# Editing a minibinder against IalB

The target is the invasion associated locus B (IalB) protein from the Rhizobium/Agrobacterium group.

Target sequence: MKFCYLTAVFAIAAAASANAQPTMVKQYDAWGVYSYQTGSSPTCYMLTIPADERPADVDHGDNFFLLAPTKAAHAEYEPQALMGYRLKAGAPVSARIGDERFHMMSDGKSAWLRKPTRIPDMIDAMRGGSEMIIKATSRRGTKTTYTYSLTGVTAALKHLKECD

Starting binder sequence: NMSKKEQKIFEALLNYFIDEVKEINIKSSLASFARLFTLANILRSFLAKYIPDEKSEEAQKFKKAFDELQKKYSKALDSEDEQ

Predicted starting complex, target first:
């Protein structure tokens, strides 16, 4: 595989420091919408923090669920779970929204959908659901459960698409 | 001024970025590098808005991690071609 991926990644990284714009902040219940500038137009992303972290008597660090721009096929934004701890290699990570279940790949402190073609399904499920449950295992073997509120997600997604 | 919530988000994301840049290597996927570059753009916009002093501890930590990320990415691309 030759140099096909270089240009997109470097263009994003190289432009930001000289022409950085203030972060746009708009909160939709549990979900915050933010922006950054790469070149002449803004790029938006959205994130939330867990409403609940289990087990309660463990230090979970700081955890987020992020929808951020991607060049992956079939989606403009990739859902990612960002953990405050390192994930156990090879242990399953899953997301559940109502009856929908999504298998996630993990590396280090992050997890993303195993099949990128499921991204539209997950985003649709997020619009229709009230909570998203993330289950993972820490490197030390602690099984964790995070409840993310989906209140405000539909309005946040509309802002994300318009990015103004 | 950052709200308390924004400050917590920024500090957590900065620490997350620093940790993940330390672990990424030449065998990591290009998608993994792309995710970190996206996070770098996020952090840069927070710095520009709330901590514009390039000599601040936060700005220097970010710059050091970002420089490391760029070096690792360059090596990853070179090793792909030189194999």
């Amino acid at each position: 595989m030759k140099f096909c991926y270089l240009t997109a990644v470097f263009a994003i990284a190289a432009a930001a420091s000289a022409n950085a714009q203030p972060t746009m902040v708009k909160q939709y219940d549990a979900w915050g919408v933010y922006s950054y500038q790469t070149g002449s137009s803004p790029t938006c992303y959205m994130l939330t923090i867990p409403a609940d972290e289990r087990p309660a008597d463990v230090d979970h660090g700081d955890n987020f669920f992020l929808l951020a721009p991607t060049k992956a096929a079939h989606a403009e934004y990739e859902p990612q779970a960002l953990m405050g701890y390192r994930l156990k290699a090879g242990a399953p990570v899953s997301a559940r929204i109502g009856d929908e279940r999504f298998h996630m790949m993990s590396d280090g402190k992050s997890a993303w959908l195993r099949k990128p073609t499921r991204i539209p399904d997950m985003i649709d499920a997020m619009r229709g659901g009230s909570e998203m449950i993330i289950k993972a295992t820490s490197r030390r073997g602690t099984k964790t459960t995070y409840t993310y509120s989906l209140t405000g997600v539909t309005a946040a997604l509309k802002h994300l698409k318009e990015c103004d | 001024n950052m709200s308390k919530k924004e400050q917590k988000i920024f500090e957590a994301l900065l620490n997350y970025f620093i940790d993940e840049v330390k672990e990424i290597n030449i065998k990591s996927s290009l998608a993994s590098f792309a995710r970190l570059f996206t996070l770098a753009n996020i952090l840069r916009s927070f710095l520009a808005k709330y901590i514009p002093d390039e000599k601040s501890e936060e700005a220097q930590k970010f710059k050091k991690a970002f420089d490391e990320l760029q070096k690792k990415y360059s090596k990853a691309l070179d090793s792909e071609d030189e194999q």

Every structure here is a computed model, and every verdict on binding is a prediction drawn from such models, with nothing measured.

## Along helix 2

The binder's F37, on helix 2, rests against the target's V9 and A13. What is the predicted effect of F37E on binding? Negative. The glutamate still reaches V9 but loses A13, and a charged group is probably a poor substitute for an aromatic ring on this nonpolar patch. The starting design remains the parent, the best design so far and the one that receives the next edit.

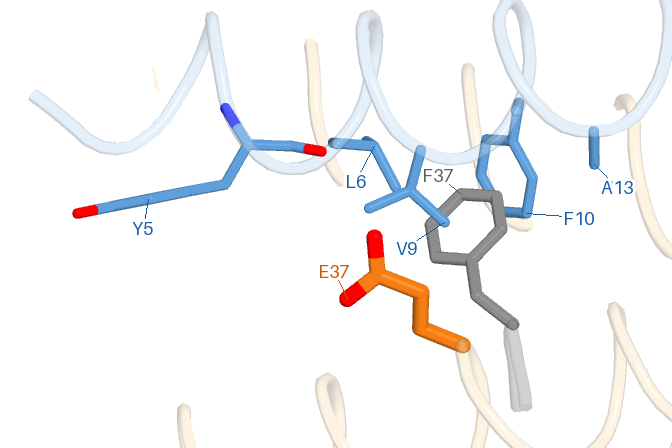
F37E near the target's V9 and A13, with the old side chain in gray, the new one in orange and target residues in blue. Dashes in these pictures mark polar contacts in a single prediction; the text goes by what most predictions agree on, which may be fewer bonds.

One turn along, the binder's N41 leans on the target's Y36. Would swapping the parent for the N41R variant improve predicted binding? No, it is a setback. The arginine finds no lasting partner, the binder shifts, and its R44 comes away from the target's A16. A long, charged side chain seems unable to settle where asparagine sits, and the edit is dropped.

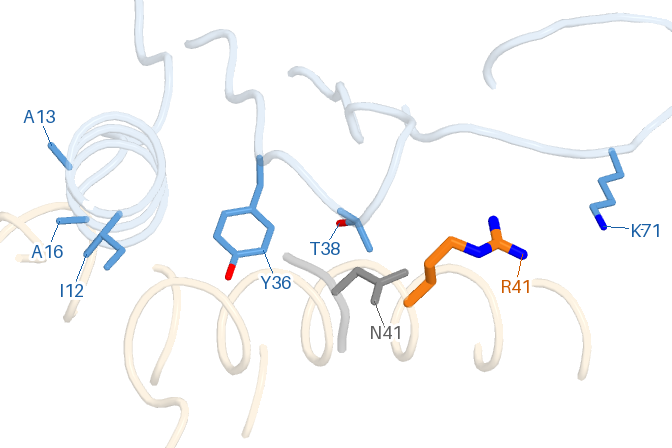
N41R with the target's A16, Y36 and T38.

## The face of helix 1

On helix 1, the binder's A12 sits against the target's D62 and F64. Is modelled binding worse or better with A12G? Better, and this variant becomes the parent.

Glycine only grazes D62 and F64. Elsewhere, the binder's S45 gains a hydrogen bond to the backbone of the target's S35, while its R44 leaves the target's A16. Glycine usually costs a helix some stability, but space here may be so tight that removing even a methyl group helps the surfaces fit.

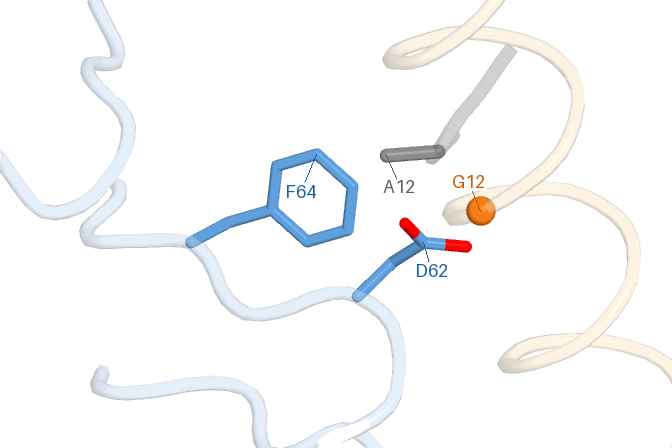
A12G beside the target's D62 and F64.

The binder's E20 forms a salt bridge with the target's R86, and it both touches the target's K109 and hydrogen bonds to its backbone. What happens to binding in the E20K variant? It is predicted to go down, so E20 stays. Lysine trades those contacts for hydrogen bonds to the target's S110 and the backbone of D107. These apparently cannot make up the loss, and a positive charge near R86 and K109 may add repulsion.

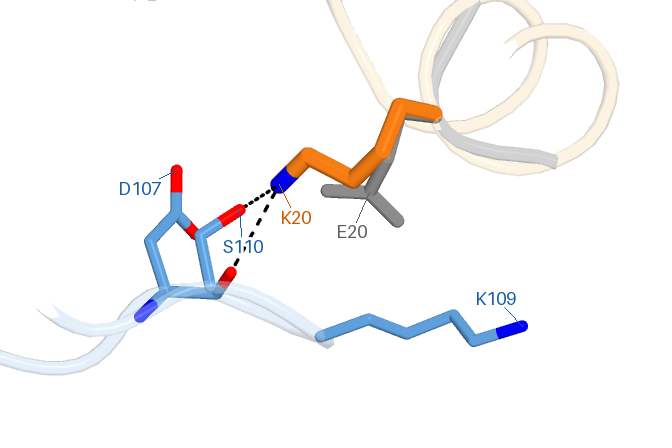
E20K with the target's D107, K109 and S110, the old binder overlaid on the new pose.

Between those positions, the binder's Y16 lies against the target's L82 and K109. Does Y16I affect how the binder holds the target? It seems to: predicted binding improves, and the edit joins A12G in the parent.

Isoleucine keeps both partners and adds the target's F64 and M83, suggesting that a compact, branched side chain fits this hydrophobic patch better than tyrosine. The binder also shifts, bringing its K8, D19 and E20 against the target's D62, K109 and G108, respectively. The gain comes even though E20 loses its salt bridge to R86 and the binder's S45 loses its bond to the target's S35.

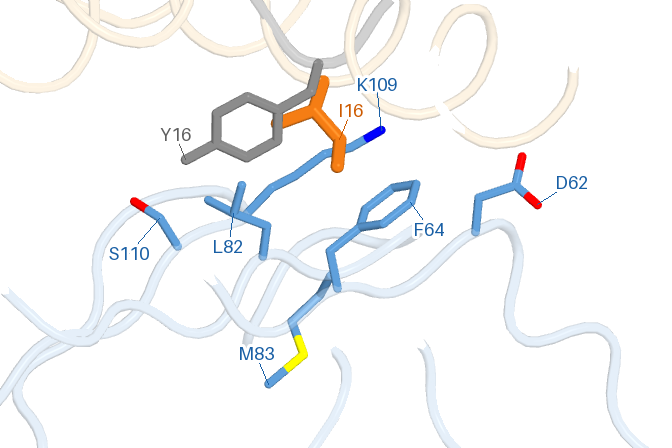
Y16I among the target's F64, L82, M83 and K109.

## Back on helix 2

In this parent, the binder's R44 has no consistent contact with the target. Compared with the parent, does R44Q improve predicted binding? No, the two are on a par. Glutamine finds no partner either, so the position probably contributes little. The binder moves and its K8 stops packing against the target's D62, at no evident cost. R44 stays.

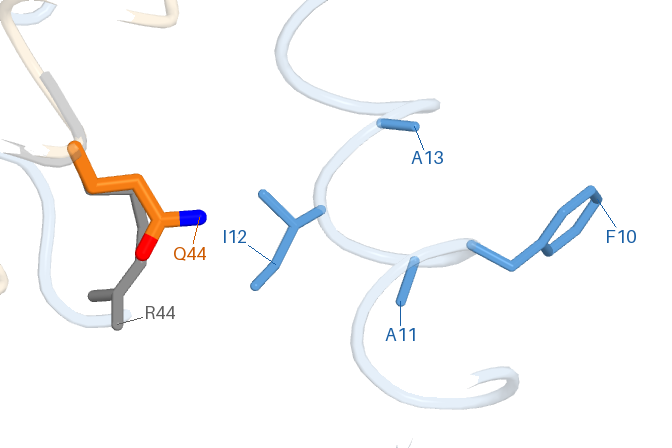
R44Q with the target's F10, A11, I12 and A13.

The binder's F37 has by now lost its steady hold on the target too. What is the predicted effect of F37E on this parent? Neutral, and the edit is not kept. Glutamate is equally unengaged, while the binder's K8 and I42 lose packing against the target's D62 and L66. The same edit hurts the starting design, presumably because there the ring has a contact to lose.

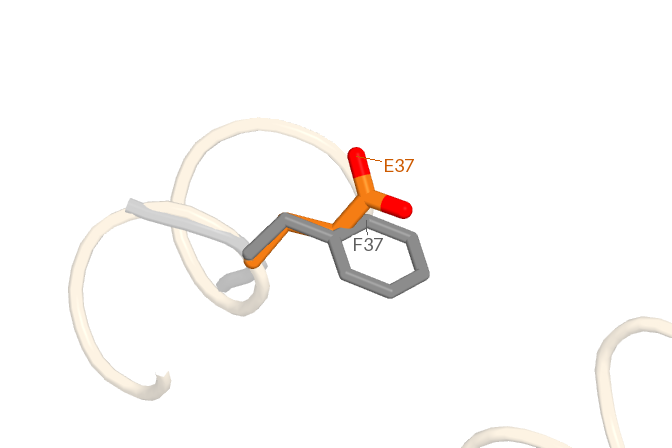
F37E, with no target residue near enough to draw.

## Charged residues of helix 1

The binder's K8 lies against the target's D62 and forms a salt bridge with it. Would trading the parent for K8R improve computed binding? No, it is a sideways move, and K8 stays. The binder shifts, and arginine keeps the salt bridge without the packing. Either positive side chain appears to serve.

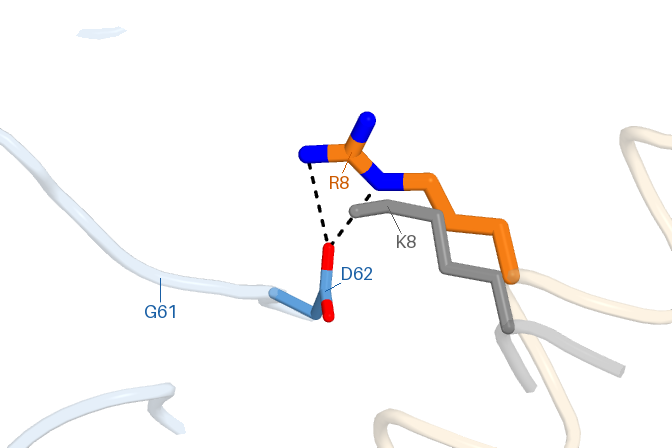
K8R beside the target's G61 and D62.

The binder's E20 now touches the target's G108 and K109 and hydrogen bonds to the K109 backbone. Is predicted binding worse or better with E20N? Better, so the parent now carries A12G, Y16I and E20N.

Asparagine keeps the backbone bond and adds a hydrogen bond to the target's S110. As the binder resettles, its I9 reaches the target's Y34 and its D19 forms a salt bridge with the target's R86, though its E23 ends up near the like charge of the target's D107. Lysine also reaches S110, so that bond alone is an unlikely explanation. More plausibly, a short, neutral amide suits this spot because it holds the K109 backbone as well and adds no positive charge.

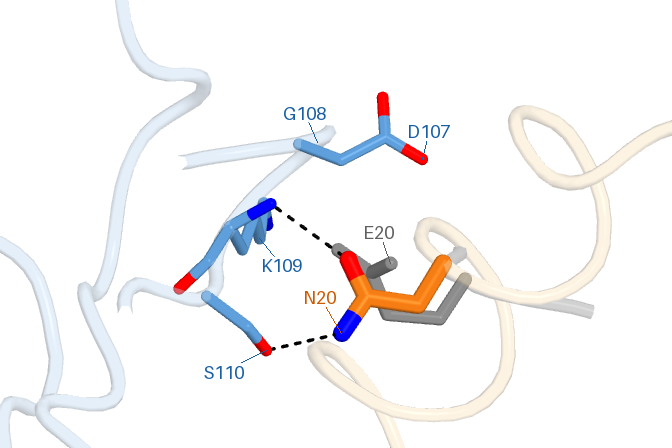
E20N with the target's D107, G108, K109 and S110.

The binder's K22 only brushes the target's R86. What happens to binding with K22F? It is expected to stay put. Phenylalanine makes no stable contact, which suggests that this position is too peripheral to matter much. The parent is unchanged.

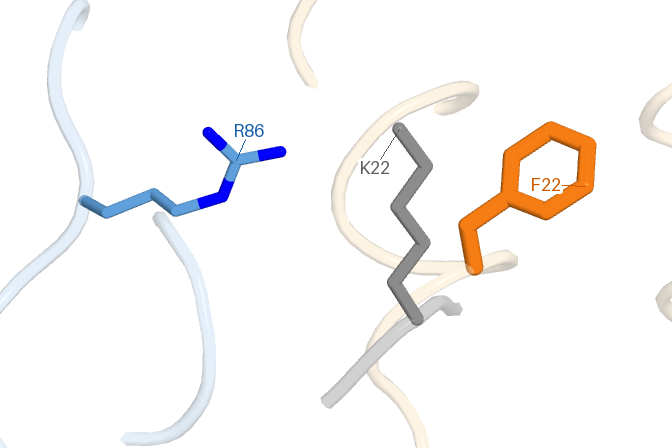
K22F near the target's R86.

## Across the target's strands and N-terminal stretch

On helix 2, the binder's N41 now meets the target's Y36 and T38. Does N41Y affect modelled binding? It doesn't appear to, and N41 stays. Tyrosine touches the same residues. Although the parents differ, this hints that the trouble with arginine here is its charge or its failure to pack, more than its size.

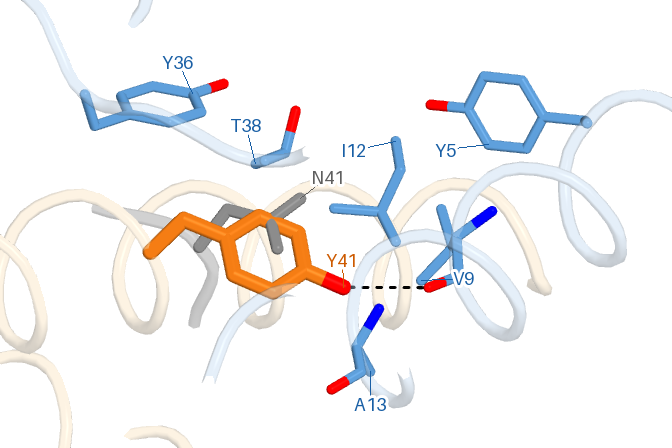
N41Y with the target's Y36 and T38.

On helix 3, the binder's Y73 has no regular partner in this parent. Does the Y73M version improve on the parent's predicted binding? No, it comes out level and is set aside. Methionine reaches the target's L6 and V9, and the binder's L30, L77 and E80 pick up the target's Y5, L6 and K2, while its I9 loses the target's Y34. Extra contact with the target's N-terminal stretch may be worth little in this design.

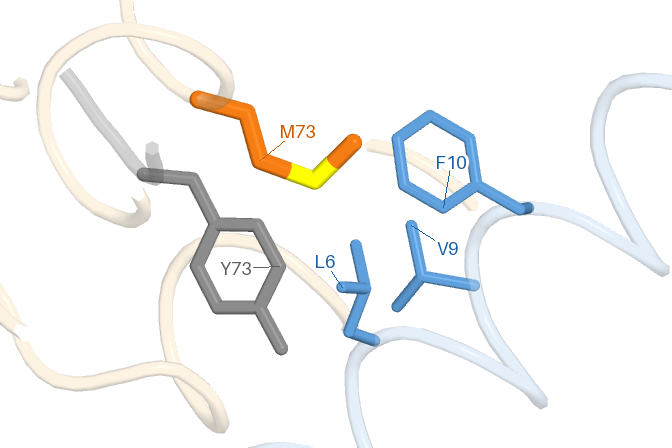
Y73M near the target's L6, V9 and F10.

The binder's I9, on helix 1, nestles among the target's Y34, L47 and F64. What is the computed effect of I9T on binding? Neutral. The smaller, more polar threonine holds on to F64 alone, and the contacts do not explain why the lost packing costs so little. The parent keeps I9.

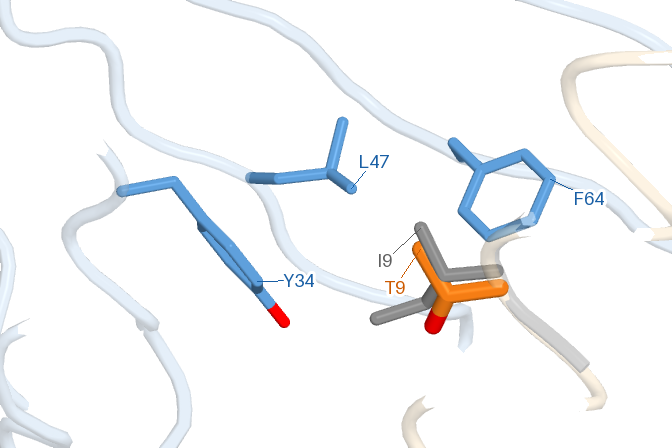
I9T with the target's Y34, L47 and F64.

The binder's F37 still lacks a steady partner on the target. Would replacing the parent with F37Q improve predicted binding? No, it is a lateral change, and F37 stays. Glutamine is no more engaged, which fits the idea that this position matters little once it has left the interface.

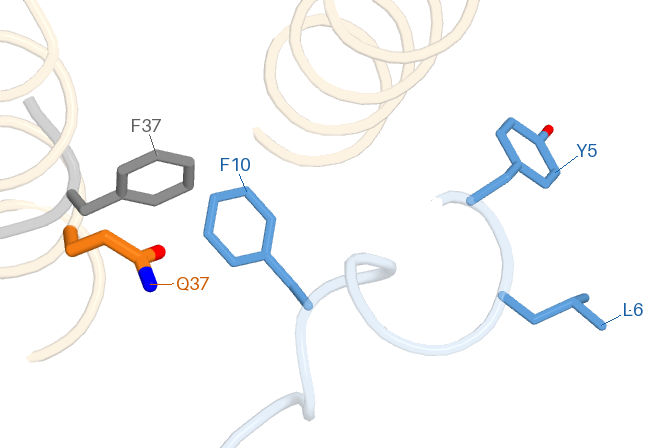
F37Q with the target's Y5, L6 and F10.

Farther along helix 2, the binder's K49 lies across the target's loop residues Q21, P22 and T23. Is modelled binding worse or better with K49E? Neither, so K49 stays.

Glutamate keeps P22 and hydrogen bonds to the side chain and backbone of T23. The binder's S45 gains hydrogen bonds to the target's T23 and S35, while its I9 loses the target's Y34. The new bonds may do little more than replace those that these polar groups would make with water.

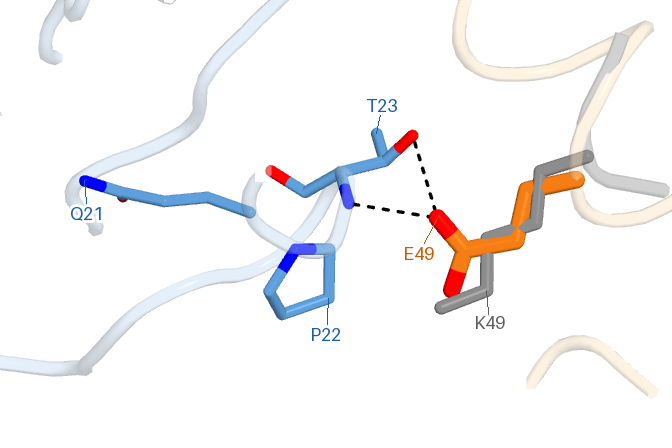
K49E beside the target's Q21, P22 and T23.

Back on helix 1, the binder's G12 makes only glancing contact with the target's D62 and F64. What happens to binding in the G12V variant? It is predicted to fall sharply, and glycine stays.

Valine presses against both residues, but the binder's I16 loses the target's F64 and M83. Added packing between the binder's R35 and the target's E78 does not compensate. The branched side chain probably acts as a wedge that holds helix 1 off the hydrophobic patch, consistent with glycine also beating alanine here.

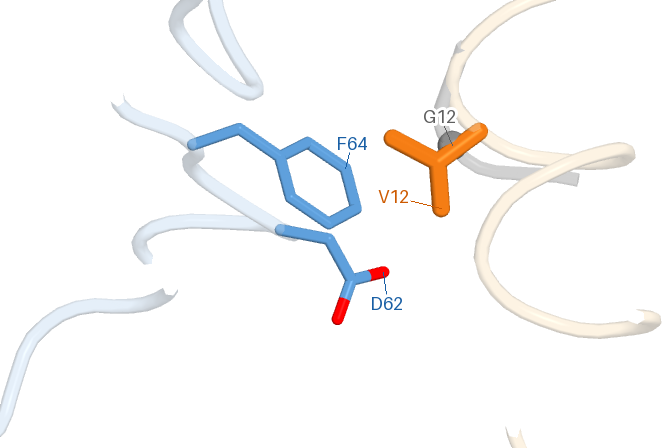
G12V beside the target's D62 and F64.

On helix 2, the binder's R35 forms a salt bridge with the target's E78 and rests on its Q80 and W112. Does R35L affect binding? It seems to: predicted binding weakens, and the edit is dropped. Leucine retains only Q80, although the binder's S32 gains a hydrogen bond to the target's D107. It likely lacks both the charge to pair with E78 and the reach to cover W112.

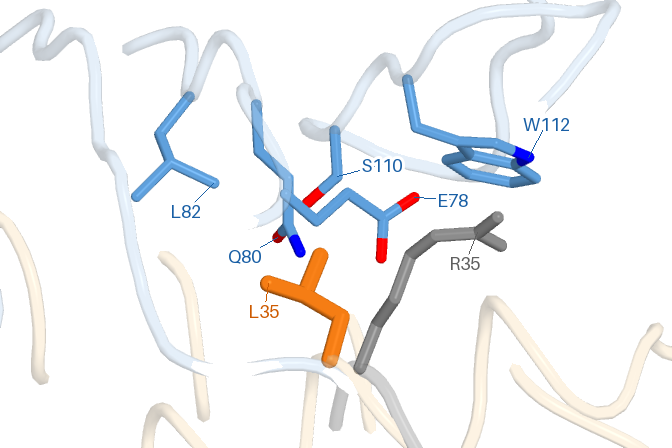
R35L with the target's E78, Q80 and W112.

## The interface as a whole

The best design carries A12G, Y16I and E20N. It is predicted to bind far better than the starting design, and its interface is modelled with confidence.

Final binder sequence: NMSKKEQKIFEGLLNIFIDNVKEINIKSSLASFARLFTLANILRSFLAKYIPDEKSEEAQKFKKAFDELQKKYSKALDSEDEQ

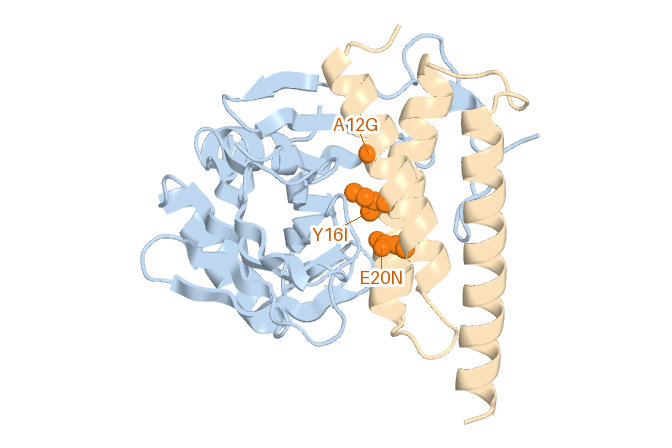
The whole final complex, with the target in pale blue, the binder in pale orange and the side chains that differ from the start as orange spheres.

The predictions favor a close fit of helix 1 against the target's F64, L82 and M83. That means glycine at binder position 12 and a compact hydrophobic residue such as isoleucine at 16, with the binder's I9 and L13 also touching F64. At position 20 they favor a short, neutral side chain that hydrogen bonds to the target's S110 and K109 backbone. On helix 2, they favor arginine at 35, facing the target's E78 and W112.

Salt bridges surround this core in the model. The binder's D19 and E23, neither tested by an edit, pair with the target's R86, and either lysine or arginine at binder position 8 can pair with the target's D62.

The changes to avoid, by these predictions, are added bulk at 12 above all, then lysine at 20, leucine at 35 and arginine at 41. The edits tried at 22, 44, 49 and 73 make little difference, even when they add contacts, and position 37 appears to matter only while it touches the target.